Side-chain substitutions in a minibinder for an oxidative damage protection protein

The target is the oxidative damage protection protein from Acidobacteriota.

Target sequence: MNGATVACARCGRSGAPALAKAPVPGPLGVEIRARVCSECWAEWRSVEVMAINELRLNFMDPSAQDILAAEMRRFLGLDGAPGTEPEKNPDPR

Starting binder sequence: HDPDYTLSFWAKKLPDGTYKAAIIVYSKKKRKALYLVEVKGYVQVYVKKNVKSPEAVADEPAIPMSEKEFKKFKKNYLKNRDFYLNLGKRLLN

Folding the sequences together gives this model.
Amino acid sequence: MNGATVACARCGRSGAPALAKAPVPGPLGVEIRARVCSECWAEWRSVEVMAINELRLNFMDPSAQDILAAEMRRFLGLDGAPGTEPEKNPDPR
Amino acid sequence: HDPDYTLSFWAKKLPDGTYKAAIIVYSKKKRKALYLVEVKGYVQVYVKKNVKSPEAVADEPAIPMSEKEFKKFKKNYLKNRDFYLNLGKRLLN
């Protein structure tokens, strides 16, 4: 981790400490390593058990793994397209 | 390839014909265990620290289920072993 940094999609810092390796397998892990700092990843780890339990995931349902991945992406700020901004209210009144 | 983590399926048949079961990921080095148990159509996740023998404490979080529910839970475990192992590595780290 020495000196490696990332522009973090969740906290917005451009020089945040990078993850040393992909924290989950597959393409999602590659994306997280590229776009999420180690501190924001640690925040997800601190809440993941609670998220699984509060979402009442049924891993006997094949969609549950996808639901967990989607919640992970949402928590980490990865579920929107880069450069997509919510439409601001243009009416100042 | 991390030899510290083991994945196992724990089960116990009760006198009334129901079953208790848990999916266990254990780190001997960290002395931590992850337990996944079924609760009426969803899975609850528990992390326990200072565990010397994960099987000895598996009964505590487990809730009785019917034989039909047990067979479905075991089938899901067998189909999704990589997912459970990776989840445990993440949550116990």
């Amino acid at each position: 981790m020495n000196g490696a940094t990332v522009a973090c999609a969740r906290c917005g810092r451009s020089g945040a400490p990078a993850l040393a390796k992909a924290p989950v397998p597959g393409p999602l892990g590659v994306e997280i390593r590229a776009r999420v700092c180690s501190e924001c990843w640690a925040e997800w780890r601190s809440v993941e058990v609670m998220a699984i339990n509060e979402l009442r995931l049924n891993f006997m349902d094949p969609s549950a793994q996808d639901i967990l991945a989607a919640e992970m992406r949402r928590f980490l700020g990865l579920d929107g397209a880069p450069g997509t901004e919510p439409e601001k209210n243009p009416d100042p009144r | 390839h991390d030899p510290d983590y083991t994945l196992s399926f724990w089960a116990k048949k009760l006198p009334d014909g129901t079953y208790k079961a848990a999916i266990i990921v254990y780190s001997k080095k960290k002395r931590k265990a992850l337990y996944l148990v079924e609760v009426k159509g969803y899975v609850q996740v528990y992390v326990k620290k200072n565990v010397k023998s994960p099987e000895a404490v598996a009964d505590e979080p487990a809730i009785p289920m019917s034989e039909k529910e047990f067979k479905k839970f075991k089938k899901n475990y067998l189909k999704n072993r990589d997912f459970y192992l990776n989840l445990g590595k993440r949550l116990l780290n």

All structures and changes in binding described here come from prediction, not measurement.

The first candidate combines V43L, L91F and N93Y, and its predicted affinity is much lower than that of the starting binder, which remains the parent sequence. In that binder, strand residue Val43 pairs its backbone with target Leu57 and rests against target Phe59. Leu91, in the binder's second helix, lies against target Glu48 and Val49, and the terminal Asn93 makes a backbone hydrogen bond to target Arg45. All three replacements are larger, so crowding is plausible, but the candidate cannot be placed reliably on the target.

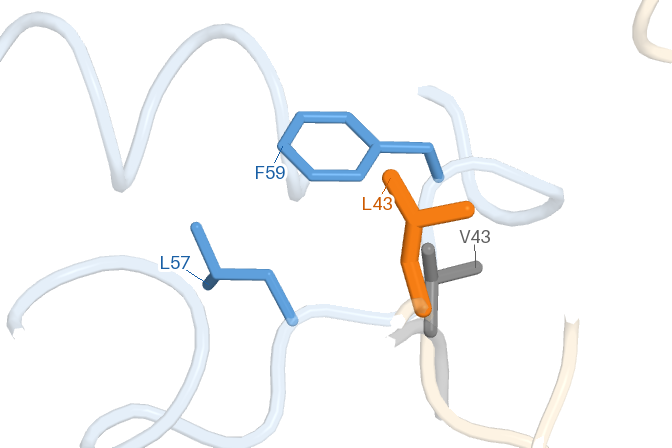
V43L beside target Leu57 and Phe59, with the old side chain in gray, the new one in orange and target residues in blue. In every panel, a dashed line is a polar contact in that particular model; the text goes by what most predictions agree on, which may be fewer bonds.

Pairing V43A with L87F gives lower predicted affinity. Alanine removes the branches with which binder Val43 meets target Phe59, while phenylalanine puts a rigid ring where binder Leu87 meets target Ile52. Either a gap or a clash could be responsible, and the modelled complex is too uncertain to distinguish them.

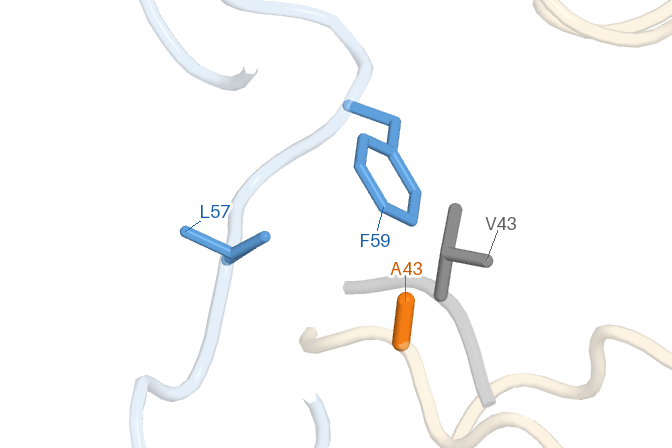
V43A with target Leu57 and Phe59.

With N76H and N86D, predicted affinity is essentially unchanged, and the parent sequence stays. In the binder's second helix, His76 does what Asn76 did, hydrogen bonding to the backbone of target Phe59 and touching target Met60. Binder Asp86 largely withdraws from target Pro25, and binder Asn80, Tyr84 and Leu87 lose their respective contacts with target Gln65, Phe59 and Ile52, apparently at little net cost.

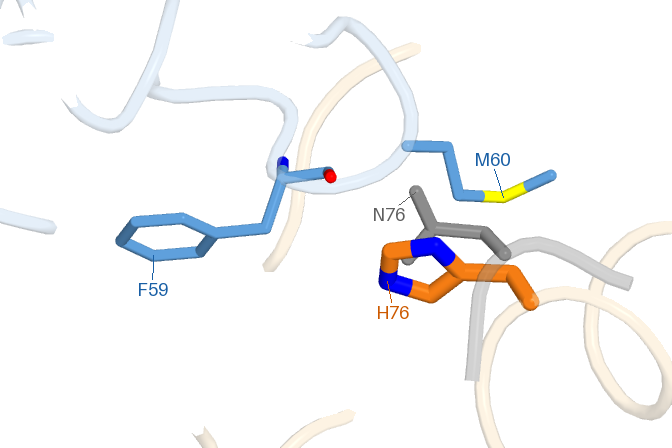
N76H with target Phe59 and Met60.

The next candidate carries Y42E, L91R and N93D. Its predicted affinity is far lower, and no dependable binding geometry emerges. Charged groups replace the binder's Tyr42 ring, which lies against target Arg56, and its Leu91, which covers target Val49. Arginine at 91 might seem a natural partner for target Glu48, but any such attraction evidently fails to rescue this combination.

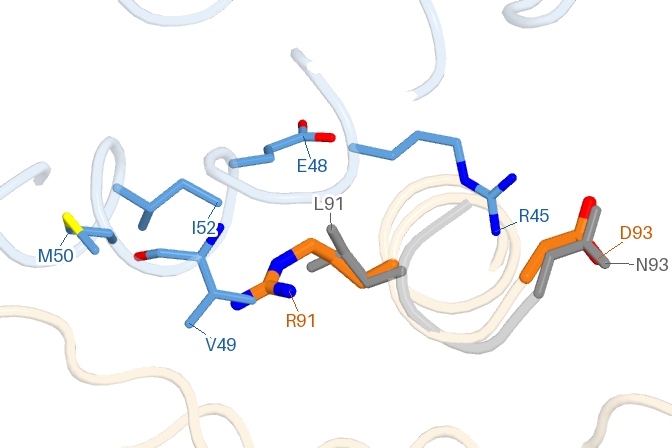
L91R and N93D laid onto the pose of the parent sequence, with target Arg45, Glu48, Val49, Met50 and Ile52.

Predicted affinity is lower when N76F, L91Y and N93E are made together. Unlike asparagine or histidine, phenylalanine at binder position 76 cannot offer a side-chain hydrogen bond to the backbone of target Phe59, and tyrosine may be too bulky at 91. Both explanations are inferred from the old contacts, since the candidate's placement is uncertain.

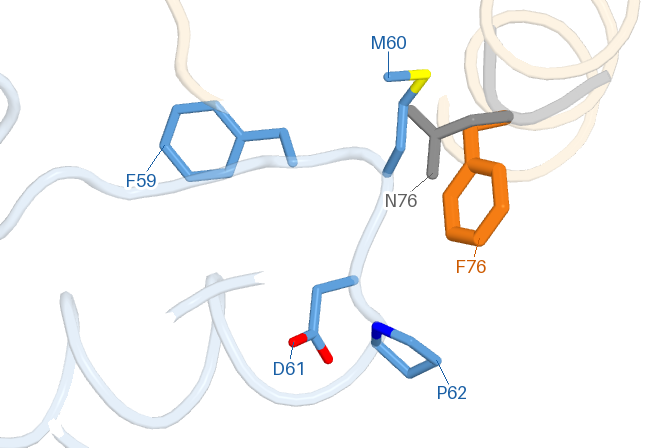
N76F with target Phe59, Met60, Asp61 and Pro62.

A candidate with N80L and L91R has much lower predicted affinity. Leucine lacks the amide through which binder Asn80 hydrogen bonds to target Gln65, and arginine again brings a long, charged chain to the site beside target Val49. No reliable complex is obtained. L91R has now accompanied two large losses, which makes it suspect without isolating its effect.

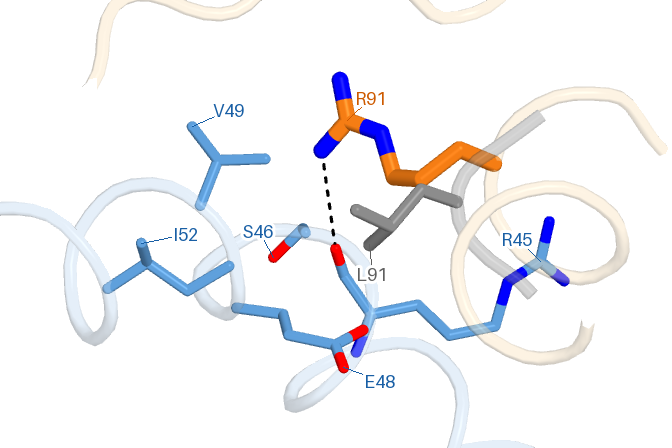
L91R with target Arg45, Ser46, Glu48, Val49 and Ile52.

V47Y and Y84N leave predicted affinity about the same and are not kept. Binder Val47 only grazes target Val49, and tyrosine finds no lasting contact there. Binder Asn84 gives up most of the contact that Tyr84 had with target Phe59, while the hydrogen bond to that residue's backbone passes from binder Asn76 to Asn80. The ring at 84 thus seems dispensable, perhaps because other contacts adjust.

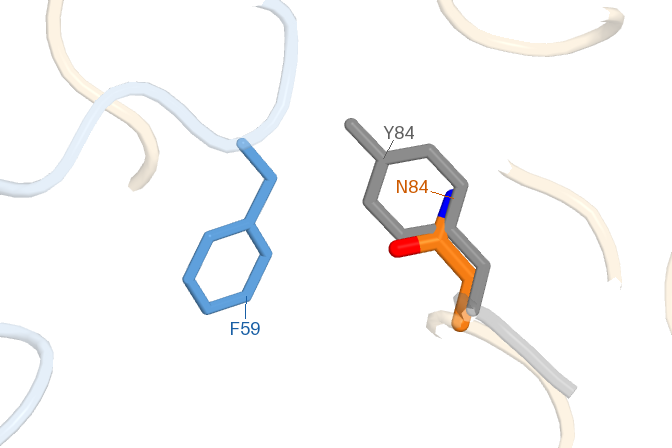
Y84N with target Phe59.

Introducing Q44R and L91Q makes predicted affinity much higher, and this candidate becomes the parent sequence. Binder Gln91 still lies against target Val49, as leucine did, but adds hydrogen bonds to target Glu48 and the backbone of target Arg45. Nearby, binder Phe83 gains contact with target Leu68, binder Leu87 reaches target Glu48, and binder Arg90 adds a backbone hydrogen bond to target Arg45. Binder Arg44 only brushes target Asn53 in this model, making less contact than Gln44 did. The contacts suggest that a slender, neutral amide suits the partly polar site at 91, although the two substitutions are not tested separately.

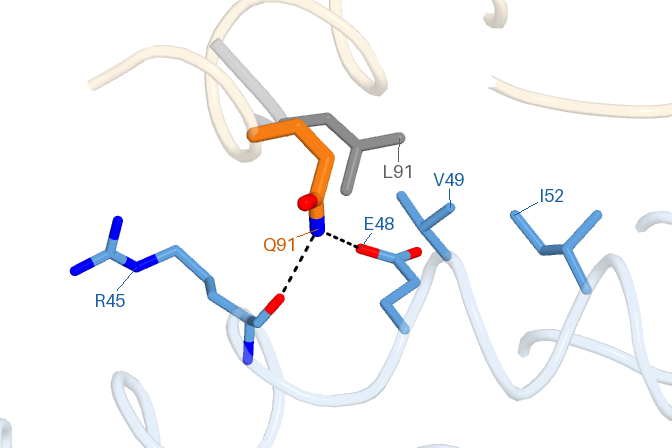
L91Q with target Arg45, Glu48, Val49 and Ile52.

E38Y, R81K and N93Q together give higher predicted affinity, and all three are carried forward. Glu38, on the binder's third strand, hardly reaches target Asn58 and Met60, whereas Tyr38 settles against Met60. An aromatic ring is a good partner for methionine's polarizable side chain, which may account for the gain. Binder position 81 has no persistent target contact with either residue, and Gln93 loses the backbone hydrogen bond to target Arg45.

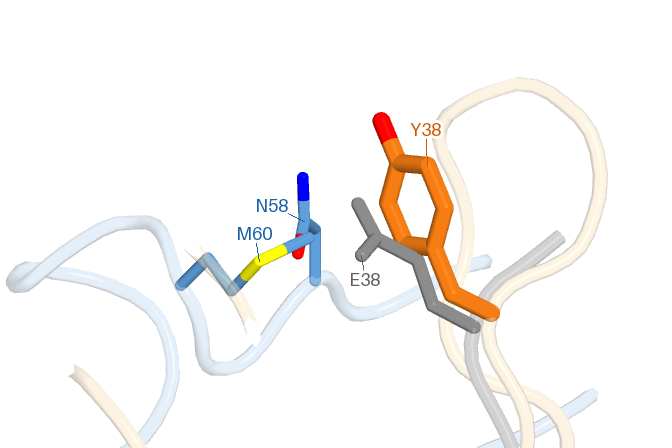
E38Y with target Asn58 and Met60.

For R44H with V45S, predicted affinity is far lower than for the new parent sequence. Both new binder side chains hydrogen bond to target Asn53, and the backbone bond from position 45 survives. Serine, however, loses the packing of binder Val45 against target Val49 and Ile52. Added hydrogen bonds, which must compete with water, probably cannot repay the loss of this nonpolar contact.

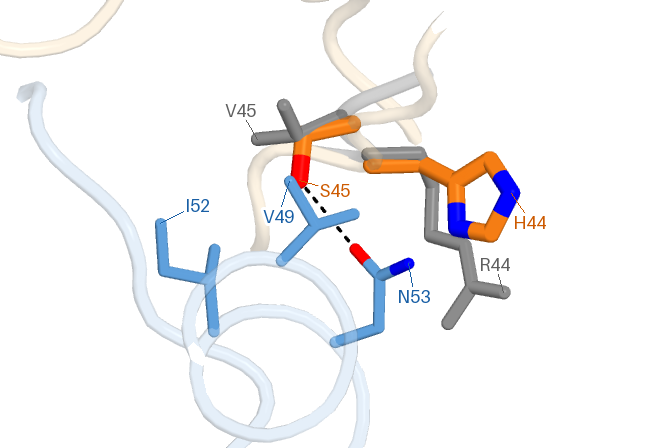
V45S and R44H with target Val49, Ile52 and Asn53.

Another candidate combines R44H, F83Y and R90I, with much lower predicted affinity. In the parent sequence, binder Arg90 lies along target Val24, Trp41 and Glu48 and forms a salt bridge with the glutamate. Isoleucine touches target Trp41 and Arg45 but cannot pair with a charge. Binder Tyr83 also loses the contact that Phe83 had with target Leu68, while binder His44 again hydrogen bonds to target Asn53. The missing salt bridge is a likely contributor, though perhaps not the only one.

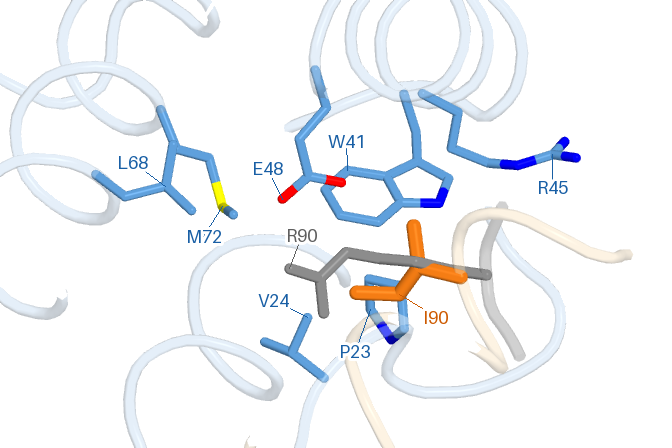
R90I with nearby target residues, including Val24, Trp41, Arg45 and Glu48.

Y84A and R90T yield sharply lower predicted affinity. Binder Ala84 no longer reaches target Phe59, and the short Thr90 touches only target Arg45, giving up the salt bridge and the packing against target Val24 and Trp41. Because removal of the ring at 84 was tolerated earlier, position 90 is the more probable source of the loss.

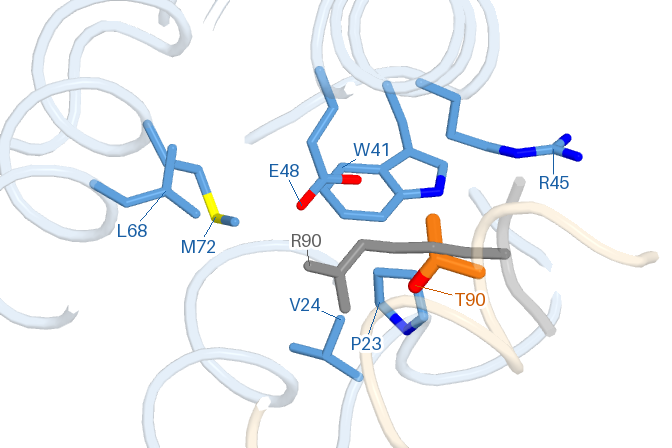
R90T among target residues that include Val24, Trp41, Arg45 and Glu48.

When Y38D, Y42W and Q91D are combined, predicted affinity is much lower. The model finds no convincing arrangement, so only the old contacts offer guidance. Binder Asp38 removes the ring from beside target Met60, and binder Trp42 enlarges the group next to target Arg56. Aspartate at 91 cannot donate hydrogen bonds as glutamine does, and it may be repelled by target Glu48.

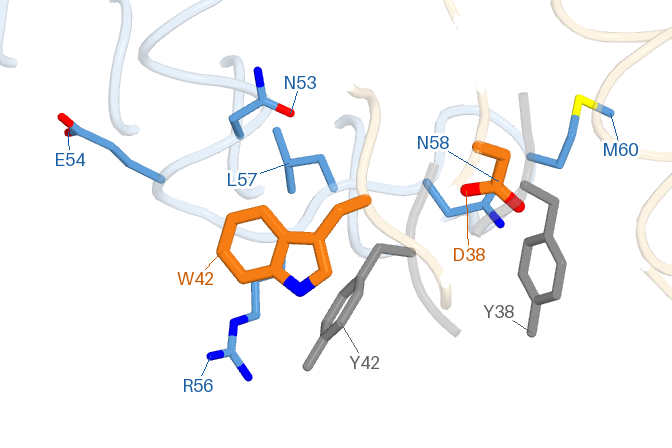
Y42W and Y38D with target Asn53, Glu54, Arg56, Leu57, Asn58 and Met60.

The candidate bearing V45E and R90D shows far lower predicted affinity. Its position on the target is unresolved, but both substitutions oppose the chemistry of the old contacts. Binder Glu45 would bring a charge to the nonpolar patch of target Val49 and Ile52, and binder Asp90 would face target Glu48 with a like charge in place of a salt bridge.

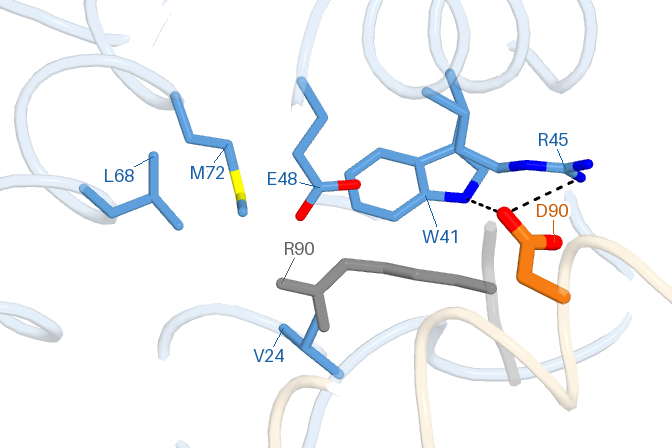
R90D with target Val24, Trp41, Arg45, Glu48, Leu68 and Met72.

With V43T and K81R, predicted affinity is higher, and the candidate becomes the parent sequence. Binder Thr43 preserves valine's backbone pairing with target Leu57 and its contact with target Phe59. It also hydrogen bonds through its hydroxyl to the Leu57 backbone and touches target Asn58. Threonine has nearly the shape of valine, unlike the leucine and alanine tried earlier, so it plausibly adds a polar contact without disturbing the fit. K81R restores the starting residue, which still makes no sustained contact with the target.

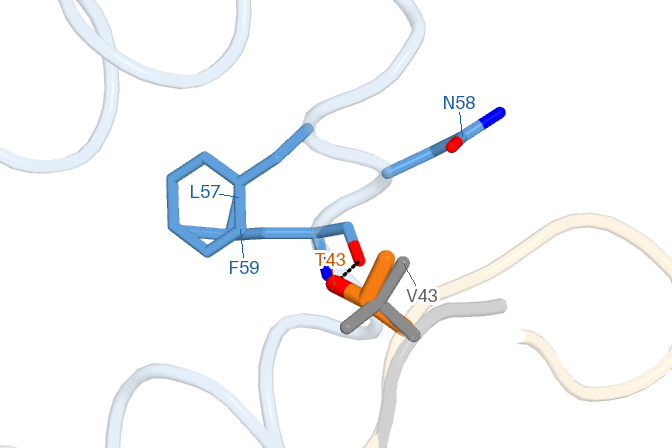
V43T with target Leu57, Asn58 and Phe59.

R90K together with Q93W results in lower predicted affinity. Binder Lys90 keeps the salt bridge to target Glu48 and lies against target Val24 and Trp41, but loses the packing and backbone hydrogen bond that Arg90 had with target Arg45. Binder Trp93 rests against that arginine, which Gln93 scarcely reached. Positive charge alone may therefore be insufficient at 90, although a cost from the tryptophan cannot be excluded.

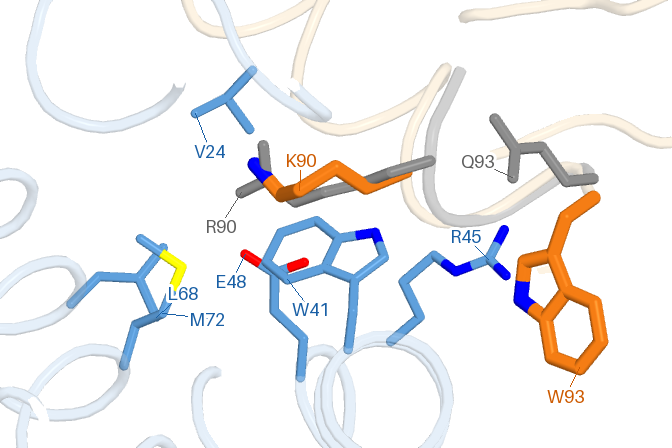
R90K and Q93W with target Val24, Trp41, Arg45, Glu48, Leu68 and Met72.

Substituting F73V and R90I leaves predicted affinity lower than that of the parent sequence. Binder Val73 still meets target Met60, though with a smaller side chain than phenylalanine. Binder Ile90 contacts target Val24, Trp41 and Arg45 and keeps the backbone hydrogen bond, but the salt bridge to target Glu48 is gone. Nonpolar packing alone appears not to replace arginine here.

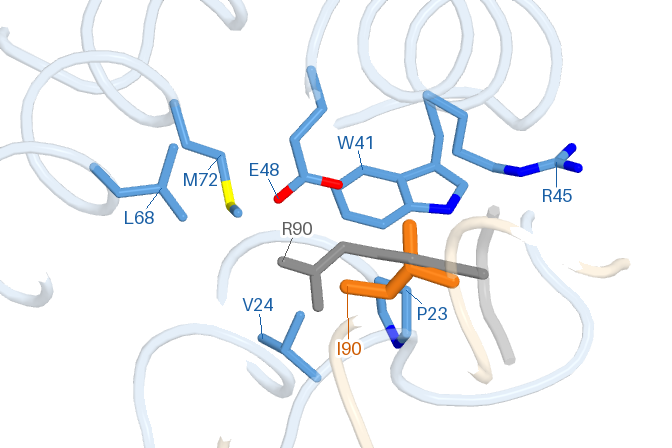
R90I with surrounding target residues, including Val24, Trp41, Arg45 and Glu48.

Y38R and N80Q produce no appreciable change in predicted affinity, so the parent sequence is retained. Binder Arg38 lies against target Met60 as tyrosine did, suggesting that a long side chain can stand in for the ring. Binder Gln80 keeps the hydrogen bond to target Gln65 and adds one to the backbone of target Phe59. Binder Gly41 and Thr43 meanwhile lose their contacts with target Asn58, which may offset that gain.

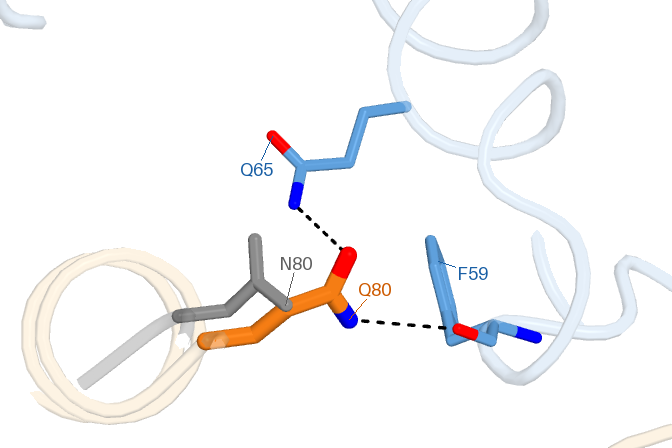
N80Q with target Phe59 and Gln65.

The best design of the series differs from the start by E38Y, V43T, Q44R, L91Q and N93Q. Its predicted affinity is much higher than that of the starting binder, and its interface is modelled with confidence.

Final binder sequence: HDPDYTLSFWAKKLPDGTYKAAIIVYSKKKRKALYLVYVKGYTRVYVKKNVKSPEAVADEPAIPMSEKEFKKFKKNYLKNRDFYLNLGKRQLQ

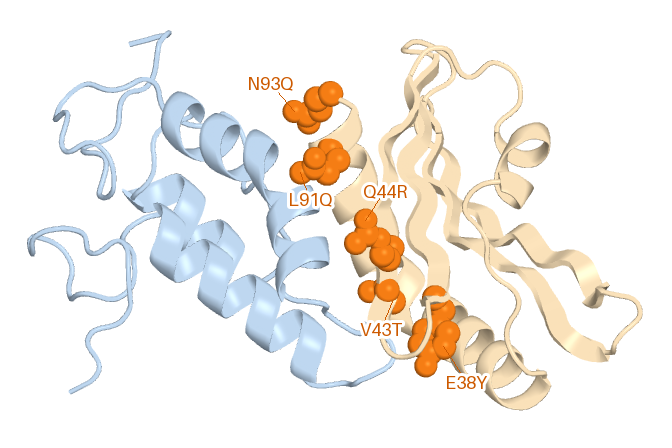
The whole final complex, with the target in pale blue, the binder in pale orange and side chains that differ from the start as orange spheres.

The predictions favor a binder that meets this target with a strand and a helix, although individual preferences are inferred from substitutions made in groups. Along the strand, position 43 pairs with the backbone of target Leu57 and suits a small branched residue, preferably threonine. Position 45 suits a nonpolar residue such as valine against target Val49 and Ile52, while binder Tyr42 covers target Arg56. Target Phe59 and Met60 are surrounded by binder side chains that include Tyr38, Phe73 and Phe83, with hydrogen-bonding residues at binder positions 76 and 80.

Near the end of the binder's helix, the predictions favor arginine at 90, which combines packing against target Trp41 and Arg45 with a salt bridge to target Glu48. They favor glutamine at 91, which covers target Val49 while hydrogen bonding to target Glu48 and the Arg45 backbone. They disfavor candidates with leucine or alanine at binder position 43, serine or glutamate at 45, any of the tested replacements for Arg90, or aromatic or charged side chains at 91.